# Side-chain swaps in a minibinder against a YkgJ family protein

The target was a YkgJ family cysteine cluster protein from Chloroflexota.

Target sequence: MMAATPDLITDLETIKRLATARRDEFEVMRYMLELNDDLSDAEIDRMVEDVAQPVIAAIDCTTCANCCRSLDVYLTPEDAERLASGIHVPVEALLDAVIDREAAEAEGEWGRFRAKPCAFLRGKLCSVYAYRPESCRTYPVFTPDFRWTLEDTIEGAAICPIIYNVLDRLVPLVDRL

Starting minibinder, 63 residues: NNMTFTELDQEISDFLSDPKELLRRIRKKKKEGEFPGMVETPEGIVEVLKTVLAELKEEKANQ

A model of the two together, with the target as the first chain:
């Protein structure tokens, strides 16, 4: 049984302040991991997954919703079809009302939600939870290839308590490698 | 040197269109025995980055 995860920081103002102040510390960890020749990508990913799993399990996104307020949400045609089917509208209605194809295509993506905060956000809850785009279902994503994607992950530390607490716990483990 | 890591990171991004050039150079030097133990500590990494960035700047200034 994994140890409990006491001392998780979930206050959003505190996360924003700490992640900002610790940006350099997380970037140094990134360089240490990228230059590590002793561990494979898979071994690093396994270490990260072991740290991340209890943090993910302990933090209830229904009490937060900061990513729904703050992030651009990208989706695939398959995501759009599933969402449309799940809420009983034609996919064309989603394309007209909530999906920006043009802005997403400029970035090499199929589609992006137009609104930020998300149009489906009701308080702190997603009104289409069962039919969320894949990116929403899996966020935050730490693996595969954690050390090569960590630059992007660090950008999320000021937004997502899961990301912050995972990076905070990884620092001492990476220092011991 | 009083340079913060944020200032160093900005210099790397400003100087190199591909920061991976810096990493490739560091890996090569590490294989050649330079910087023993330094890429394994936060303080050492910062010093390695500064040293190799300065070398790259000097090389390009001589072109």
């Amino acid at each position: 049984m994994m140890a409990a995860t006491p001392d998780l920081i979930t206050d959003l103002e505190t996360i924003k302040r700490l992640a900002t102040a610790r940006r350099d510390e997380f970037e140094v960890m990134r360089y240490m991991l990228e230059l590590n020749d002793d561990l494979s990508d898979a071994e690093i990913d396994r270490m990260v997954e072991d740290v991340a799993q209890p943090v993910i399990a302990a933090i209830d996104c229904t009490t937060c919703a900061n990513c729904c307020r703050s992030l651009d949400v990208y989706l695939t045609p398959e995501d759009a079809e599933r969402l449309a089917s799940g809420i009983h509208v034609p996919v064309e209605a989603l394309l007209d009302a909530v999906i920006d194809r043009e802005a997403a295509e400029a970035e090499g993506e199929w589609g992006r939600f137009r609104a930020k905060p998300c149009a489906f956000l009701r308080g702190k809850l997603c009104s289409v939870y069962a039919y969320r785009p894949e990116s929403c279902r899996t966020y935050p994503v730490f693996t595969p290839d954690f050390r090569w994607t960590l630059e992007d992950t660090i950008e999320g530390a000021a937004i997502c308590p899961i990301i912050y607490n995972v990076l905070d716990r990884l620092v001492p483990l990476v220092d011991r490698l | 040197n009083n340079m913060t890591f944020t200032e160093l990171d900005q210099e790397i991004s400003d100087f190199l269109s591909d920061p991976k050039e810096l990493l490739r150079r560091i890996r090569k030097k590490k294989k050649e025995g330079e910087f023993p133990g330094m890429v394994e500590t936060p303080e050492g990494i910062v010093e390695v980055l500064k040293t190799v960035l300065a070398e790259l700047k000097e090389e390009k200034a001589n072109q």

All structures and binding outcomes described here were computed rather than measured.

## The hydrophobic patch around target Y31 and L35

Step 1 made the swaps D9M, L23F and I45L in the starting design, the initial template. Binder D9 had sat near target E27, L23 against target Y31, E34 and L35, and I45 against target V28 and M32. The predicted outcome was a decline in binding. The variant could not be placed reliably on the target, so no contacts explained the loss.

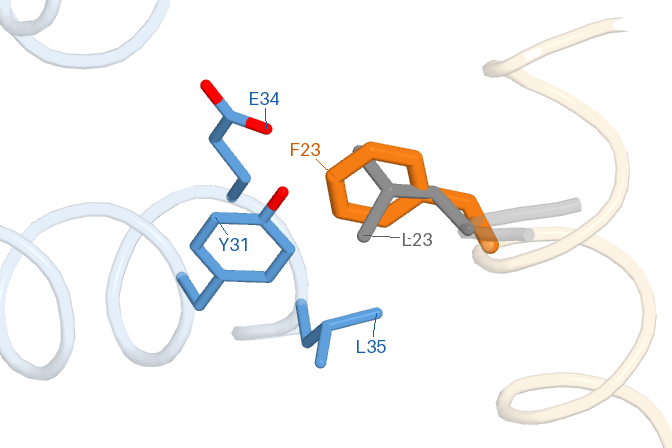
L23F beside target Y31, E34 and L35, with the old side chain gray, the new one orange and target residues blue. Each close-up shows one of several predicted models, with close polar atoms joined by dashes; some don't hold up in repeat predictions, and the text doesn't count them.

Step 2 combined I26Y and L49I, at residues that had touched target L35 and Y31, respectively. The pair presumably made the binder inferior to the template. No dependable complex emerged, but a bulky ring or altered branching may have fitted this patch poorly.

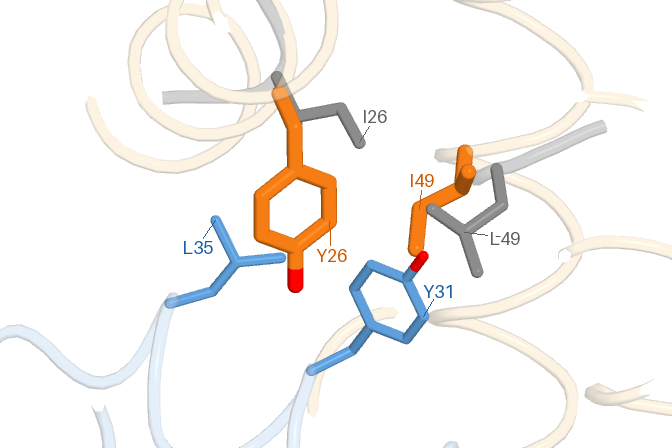
I26Y and L49I overlaid on the template's pose, near target Y31 and L35.

Step 3 paired I26M with R27W. Both old residues had rested on target L35, and R27 had hydrogen-bonded to the backbone of target E34. Weaker binding was computed, with a placement too uncertain to show which swap mattered.

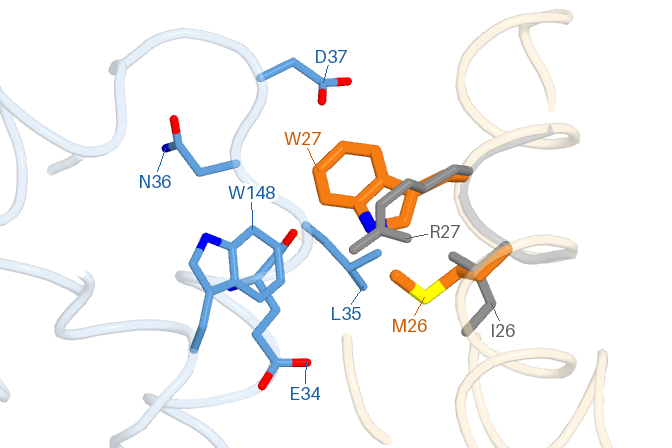
R27W and I26M overlaid on the template's pose, near target E34, L35 and W148.

## Around target M32 and D37

Step 4 introduced D14M, at a helix 1 position without a steady partner, and P42Y, where proline in helix 3 had touched target M32. The modelled interaction suffered. The binding geometry was unresolved, although losing a rigid proline could have loosened the start of that helix.

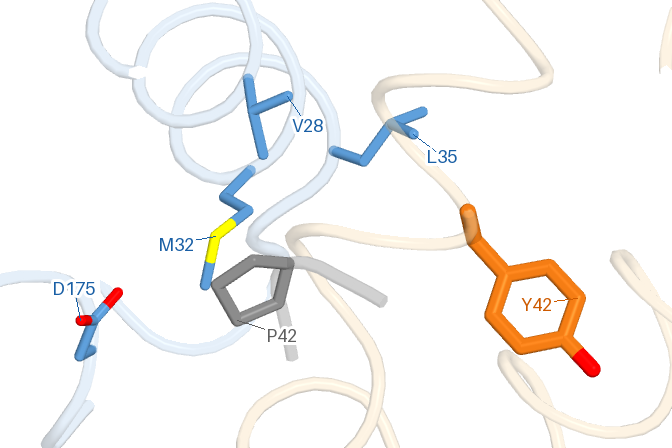
P42Y overlaid on the template's pose, near target V28, M32, L35 and D175.

Step 5 made D9L, K30M and P42H. Binder D9 had neighboured target E27, P42 had met target M32, and K30 had formed a salt bridge with target D37 and a hydrogen bond to the target L35 backbone. The variant was expected to fall short of the template in binding. It had no clear placement, and any relief of repulsion at D9 was apparently insufficient.

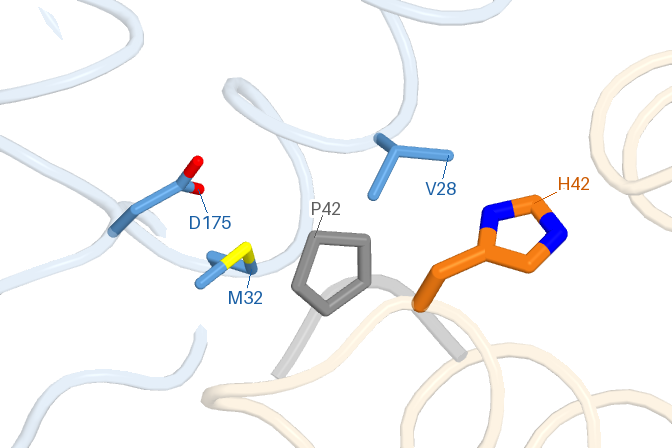
P42H overlaid on the template's pose, near target V28, M32 and D175.

Step 6 applied R27K and K30L to the helix 2 residues that had engaged target E34, L35 and D37. The predicted binding verdict was steady, and the template was retained. K27 preserved the backbone hydrogen bond to target E34 and the contact with L35, whereas L30 found no lasting partner. This suggested that the K30 salt bridge was dispensable.

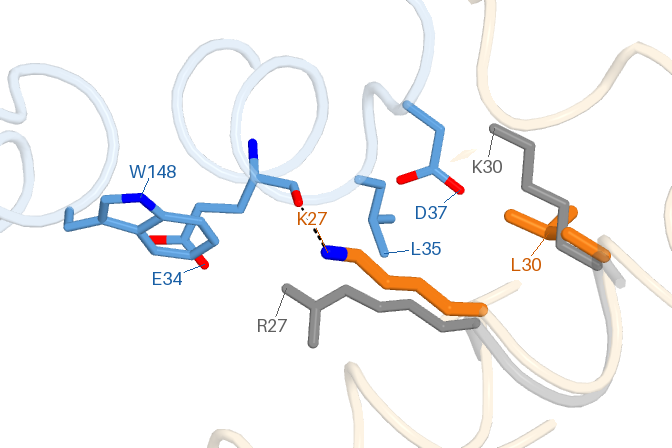
R27K and K30L beside target E34, L35, D37 and W148.

## Along the target helix from D24 to L35

Step 7 combined F5K and K30H. Binder F5, in helix 1, had lain against target D24, E27, V28 and Y31, while K30 had reached target L35 and D37. Binding was predicted to decline, and no reliable arrangement was found. Lysine might complement the nearby acids, but probably could not replace the ring's nonpolar surface.

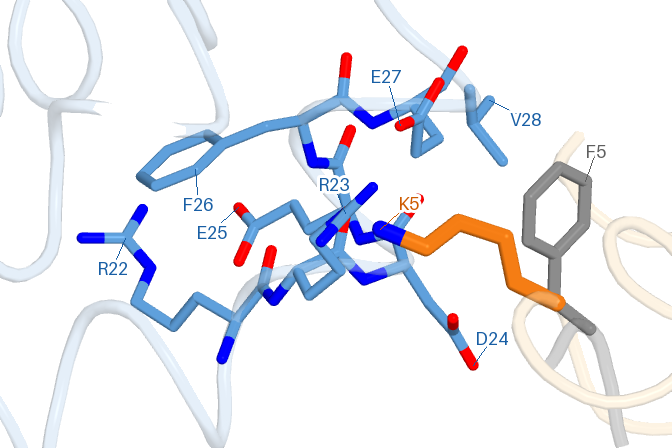
F5K overlaid on the template's pose, near target D24, E27 and V28.

Step 8 made V39I, E40K and I45D. In the binder's loop, V39 had grazed target M32 and L35 and E40 had approached target D38, while I45 in helix 3 had covered target V28 and M32. The variant was predicted to bind less well than the template. Its position was uncertain, but burying aspartate against nonpolar residues was a plausible cost.

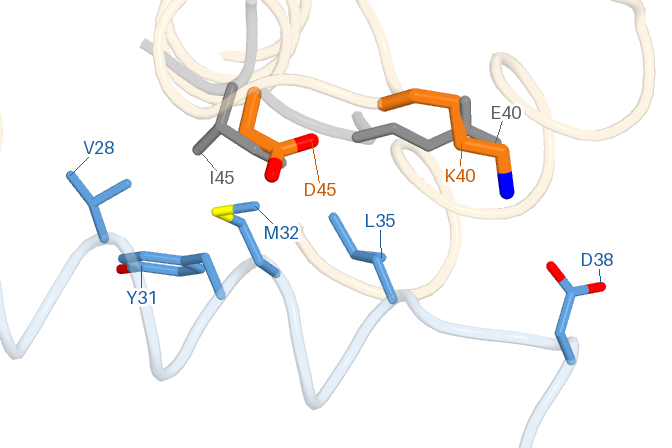
I45D and E40K overlaid on the template's pose, near target V28, M32 and D38.

Step 9 paired F5R with T41W, replacing the ring beside target V28 and Y31 and a loop threonine that had brushed target M32. The computation gave weaker binding and no well-defined complex. A charge at position 5 may again have been a poor substitute for phenylalanine.

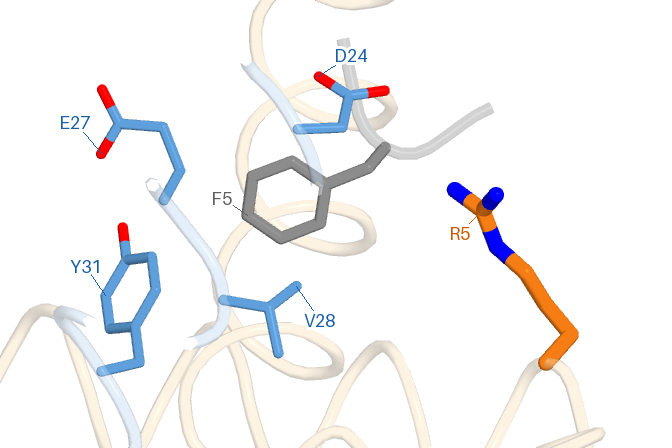
F5R overlaid on the template's pose, near target D24, E27, V28 and Y31.

Step 10 introduced F5W, L23N and R27H. Binder F5 and L23 had both contacted target Y31, and R27 had held target E34 and L35. The interaction was predicted to suffer. No trustworthy contacts were available, though a larger ring and a polar replacement for leucine could each have disturbed packing.

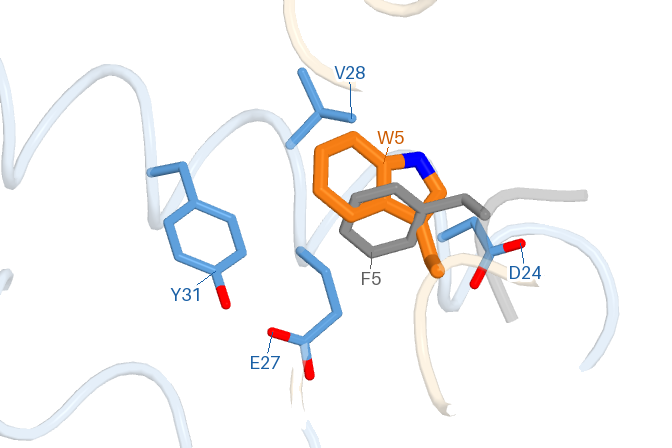
F5W beside target D24, E27, V28 and Y31.

Step 11 made T6Y and L23K. Binder T6 had hydrogen-bonded to target D24 through both backbone and side chain, and L23 had touched target Y31, E34 and L35. Expected binding fell short of the template's. The pose remained doubtful, but losing either the small hydrogen-bonding residue or the nonpolar one was a possible cause.

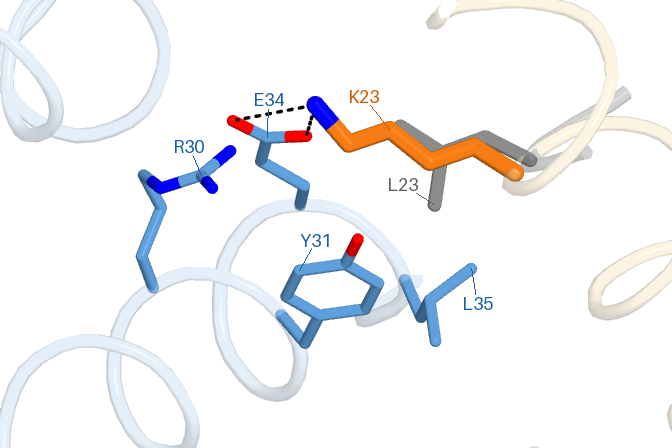
L23K beside target R30, Y31, E34 and L35.

Step 12 combined T6Y, I26M and R27M, altering the binder's contacts with target D24, E34 and L35. The computed verdict was worsened binding. Without a credible model of the complex, the effects of helix 1 and helix 2 could not be separated.

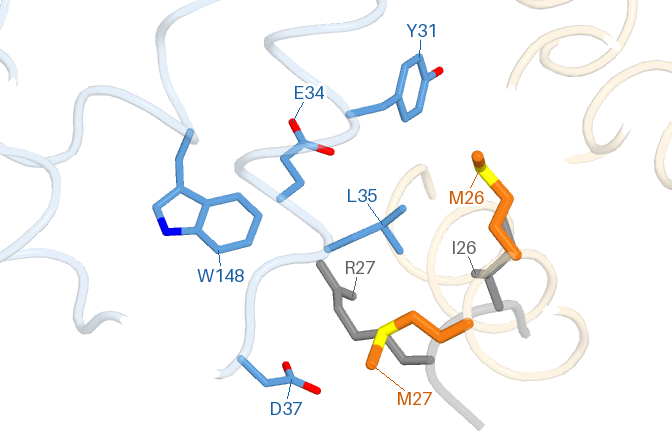
R27M and I26M beside target Y31, E34, L35, D37 and W148.

Step 13 applied L23G and L49I to leucines that had both leaned on target Y31. The predicted result was a decline, with no settled orientation. Glycine removes the side chain and tends to destabilize helices, so both packing and folding may have been affected.

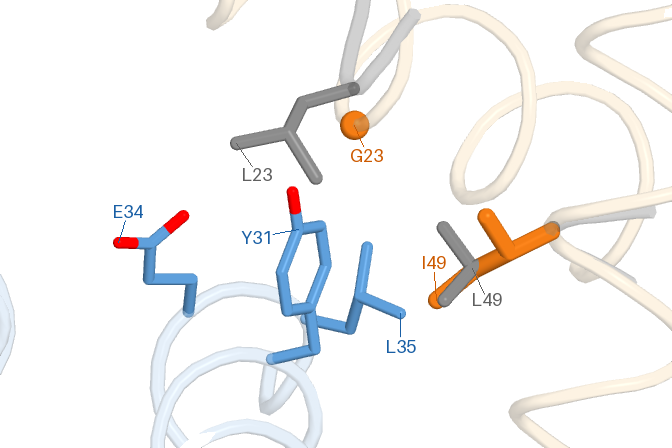
L23G and L49I beside target Y31, E34 and L35.

## The binder's loop and helix 3

Step 14 paired E40K with V46K. Binder E40 had sat close to the like charge of target D38, and V46 had only skimmed target V28. In predicted binding, the variant was far superior to the template and replaced it. K40 formed a salt bridge with target D38, K46 had no steady contact, and binder D9 now touched target Y31. Turning repulsion into attraction was the likeliest explanation, although neither swap was tested alone. In step 8, the accompanying swaps may have masked a benefit of E40K.

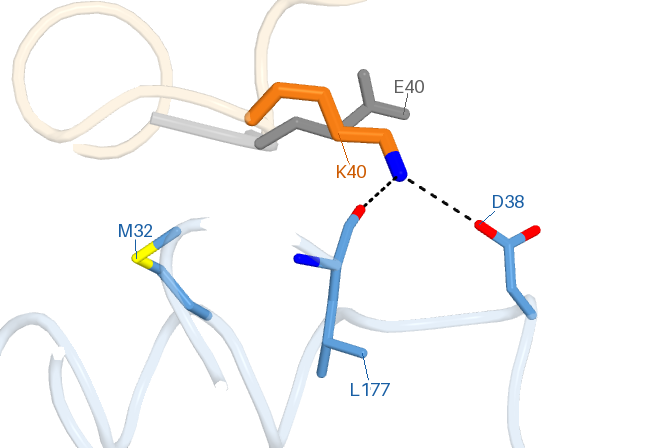
E40K beside target M32, D38 and L177.

Step 15 added V39F and I45V to this template, in which V39 had touched target L35 and I45 had touched target Y31 and M32. Tighter binding was computed, and both swaps were carried forward. F39 only grazed target M32 and L35, while V45 kept the M32 contact. Binder P42 also regained target M32, and K30 settled against target D37. A small repacking may have helped, but the new side chains' contacts did not clearly explain the gain.

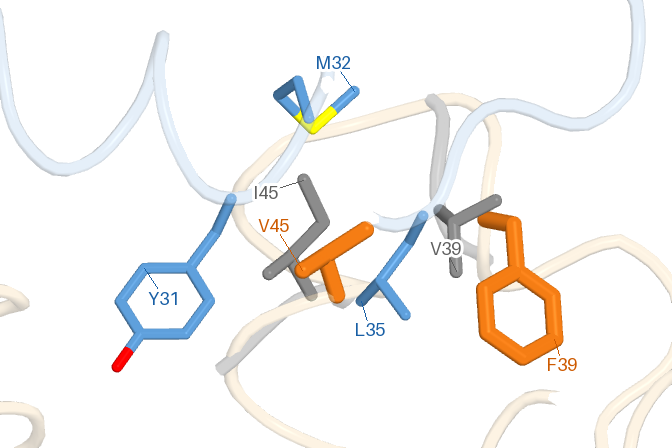
I45V and V39F beside target Y31, M32 and L35.

Step 16 made I12R, L23V and P42R. Binder I12 had brushed target Y31, L23 had met target Y31, E34 and L35, and P42 had covered target V28 and M32. The modelled interaction was essentially unaffected, so the template stayed. R12 and R42 formed salt bridges with target E151 and D175, respectively, and V23 added target W148 to leucine's contacts. These gains may have been offset, since R12 approached the positive target R30 and binder F5 lost target Y31.

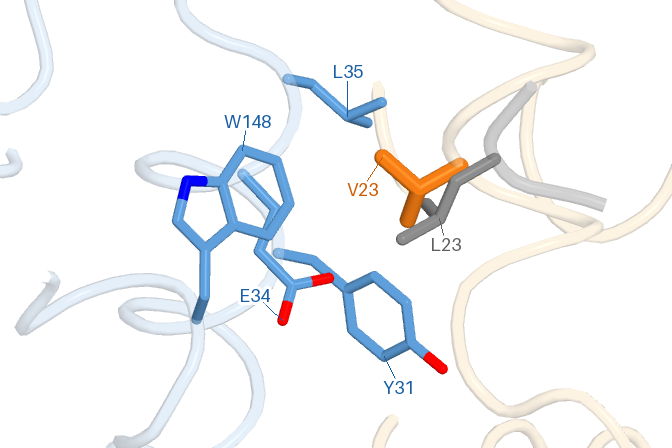
L23V beside target Y31, E34, L35 and W148.

## The flanks near target D24 and D37

Step 17 combined T6Q and P42Y, where T6 had hydrogen-bonded to target D24 and P42 had rested on target V28 and M32. The variant was expected to fall far short of the template in binding. Q6 made only glancing contact with target R23 and D24, while Y42 touched target V28 and hydrogen-bonded to D24. Binder K20 also lost a salt bridge with target E34. The tyrosine's new bond apparently could not make up for the contacts surrendered.

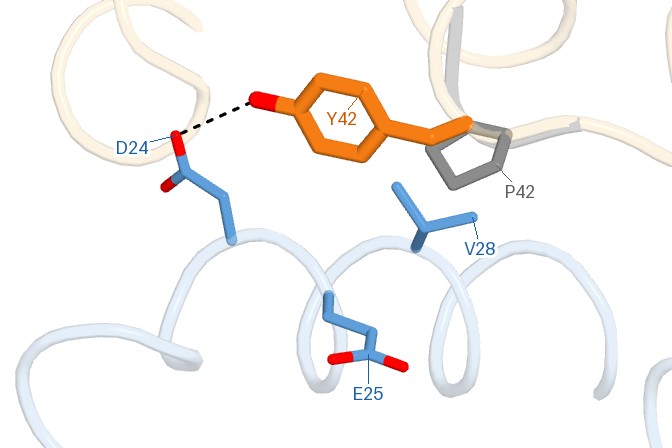
P42Y near target D24, E25 and V28, with the old binder overlaid on the new pose.

Step 18 introduced K20E, R27L and V45M. Binder K20 had paired with target E34 but lain near target R30. Binder R27 had bonded to the target E34 backbone and touched W148, close to target R147, and V45 had contacted target M32. The predicted verdict was improved binding, and the variant became the template.

E20 had no steady partner, L27 lay against target L35 and D37, and M45 reached target Y31 and L35. Binder F5 recovered its packing against target D24 and E27, while T6 exchanged its bonds to target D24 for one to R23. Less repulsion between positive charges and fuller nonpolar coverage probably contributed, though no swap was isolated.

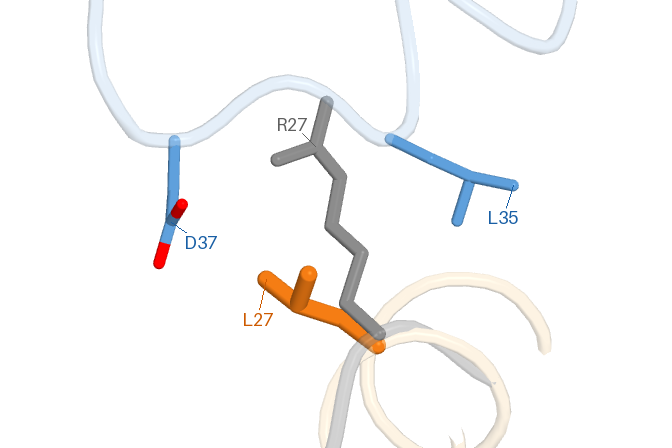
R27L near target L35 and D37, with the old binder overlaid on the new pose.

Step 19 paired F5W with K46R. Binder F5 had contacted target D24, E27, V28 and Y31, and K46 had by now formed a salt bridge with target D24. The predicted outcome was a large decline in binding. W5 gained a backbone hydrogen bond to target D24 but lost E27, and R46 had no lasting contact. Farther away, binder K31 lost its salt bridge with target D37 and F39 left target L35, suggesting that the larger side chains had shifted the whole binder.

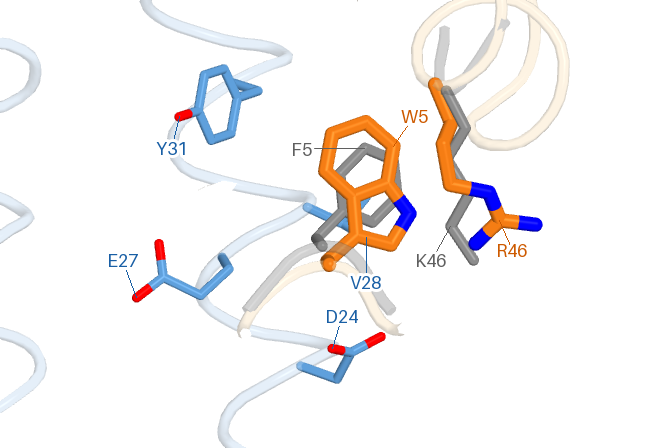
F5W and K46R near target D24, E27, V28 and Y31, with the old binder overlaid on the new pose.

## The interface as a whole

The best design was the step 18 template, with far better predicted binding than the start and a confidently modelled interface. It carried K20E, R27L, V39F, E40K, I45M and V46K.

Final sequence: NNMTFTELDQEISDFLSDPEELLRRILKKKKEGEFPGMFKTPEGMKEVLKTVLAELKEEKANQ

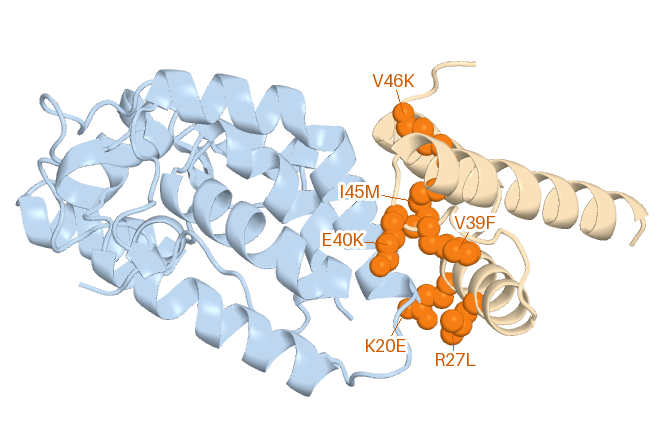
The final complex, with the target pale blue, the binder pale orange and side chains that differ from the start as orange spheres.

The predictions favored a nonpolar face over target V28, Y31 and L35, supplied by binder F5, L23, I26, L27, F39, P42, M45 and L49. Phenylalanine was preferred at position 5, leucine or valine suited position 23, and valine and methionine at position 45 each appeared in improved variants.

Around that face, they favored lysines opposite target acids. Binder K31 paired with target D37, K46 with target D24, and K40, first modelled against target D38, with target D175. The small, polar T6 hydrogen-bonded to target R23. Extra salt bridges did not guarantee a predicted gain.

The predictions disfavored variants with a charge or tryptophan at binder position 5, larger residues at 6, glycine, phenylalanine or polar residues at 23, aromatic rings at 42, aspartate at 45, or the replacements tried for I26 and L49. Because every step combined swaps, these preferences remained inferences about individual positions.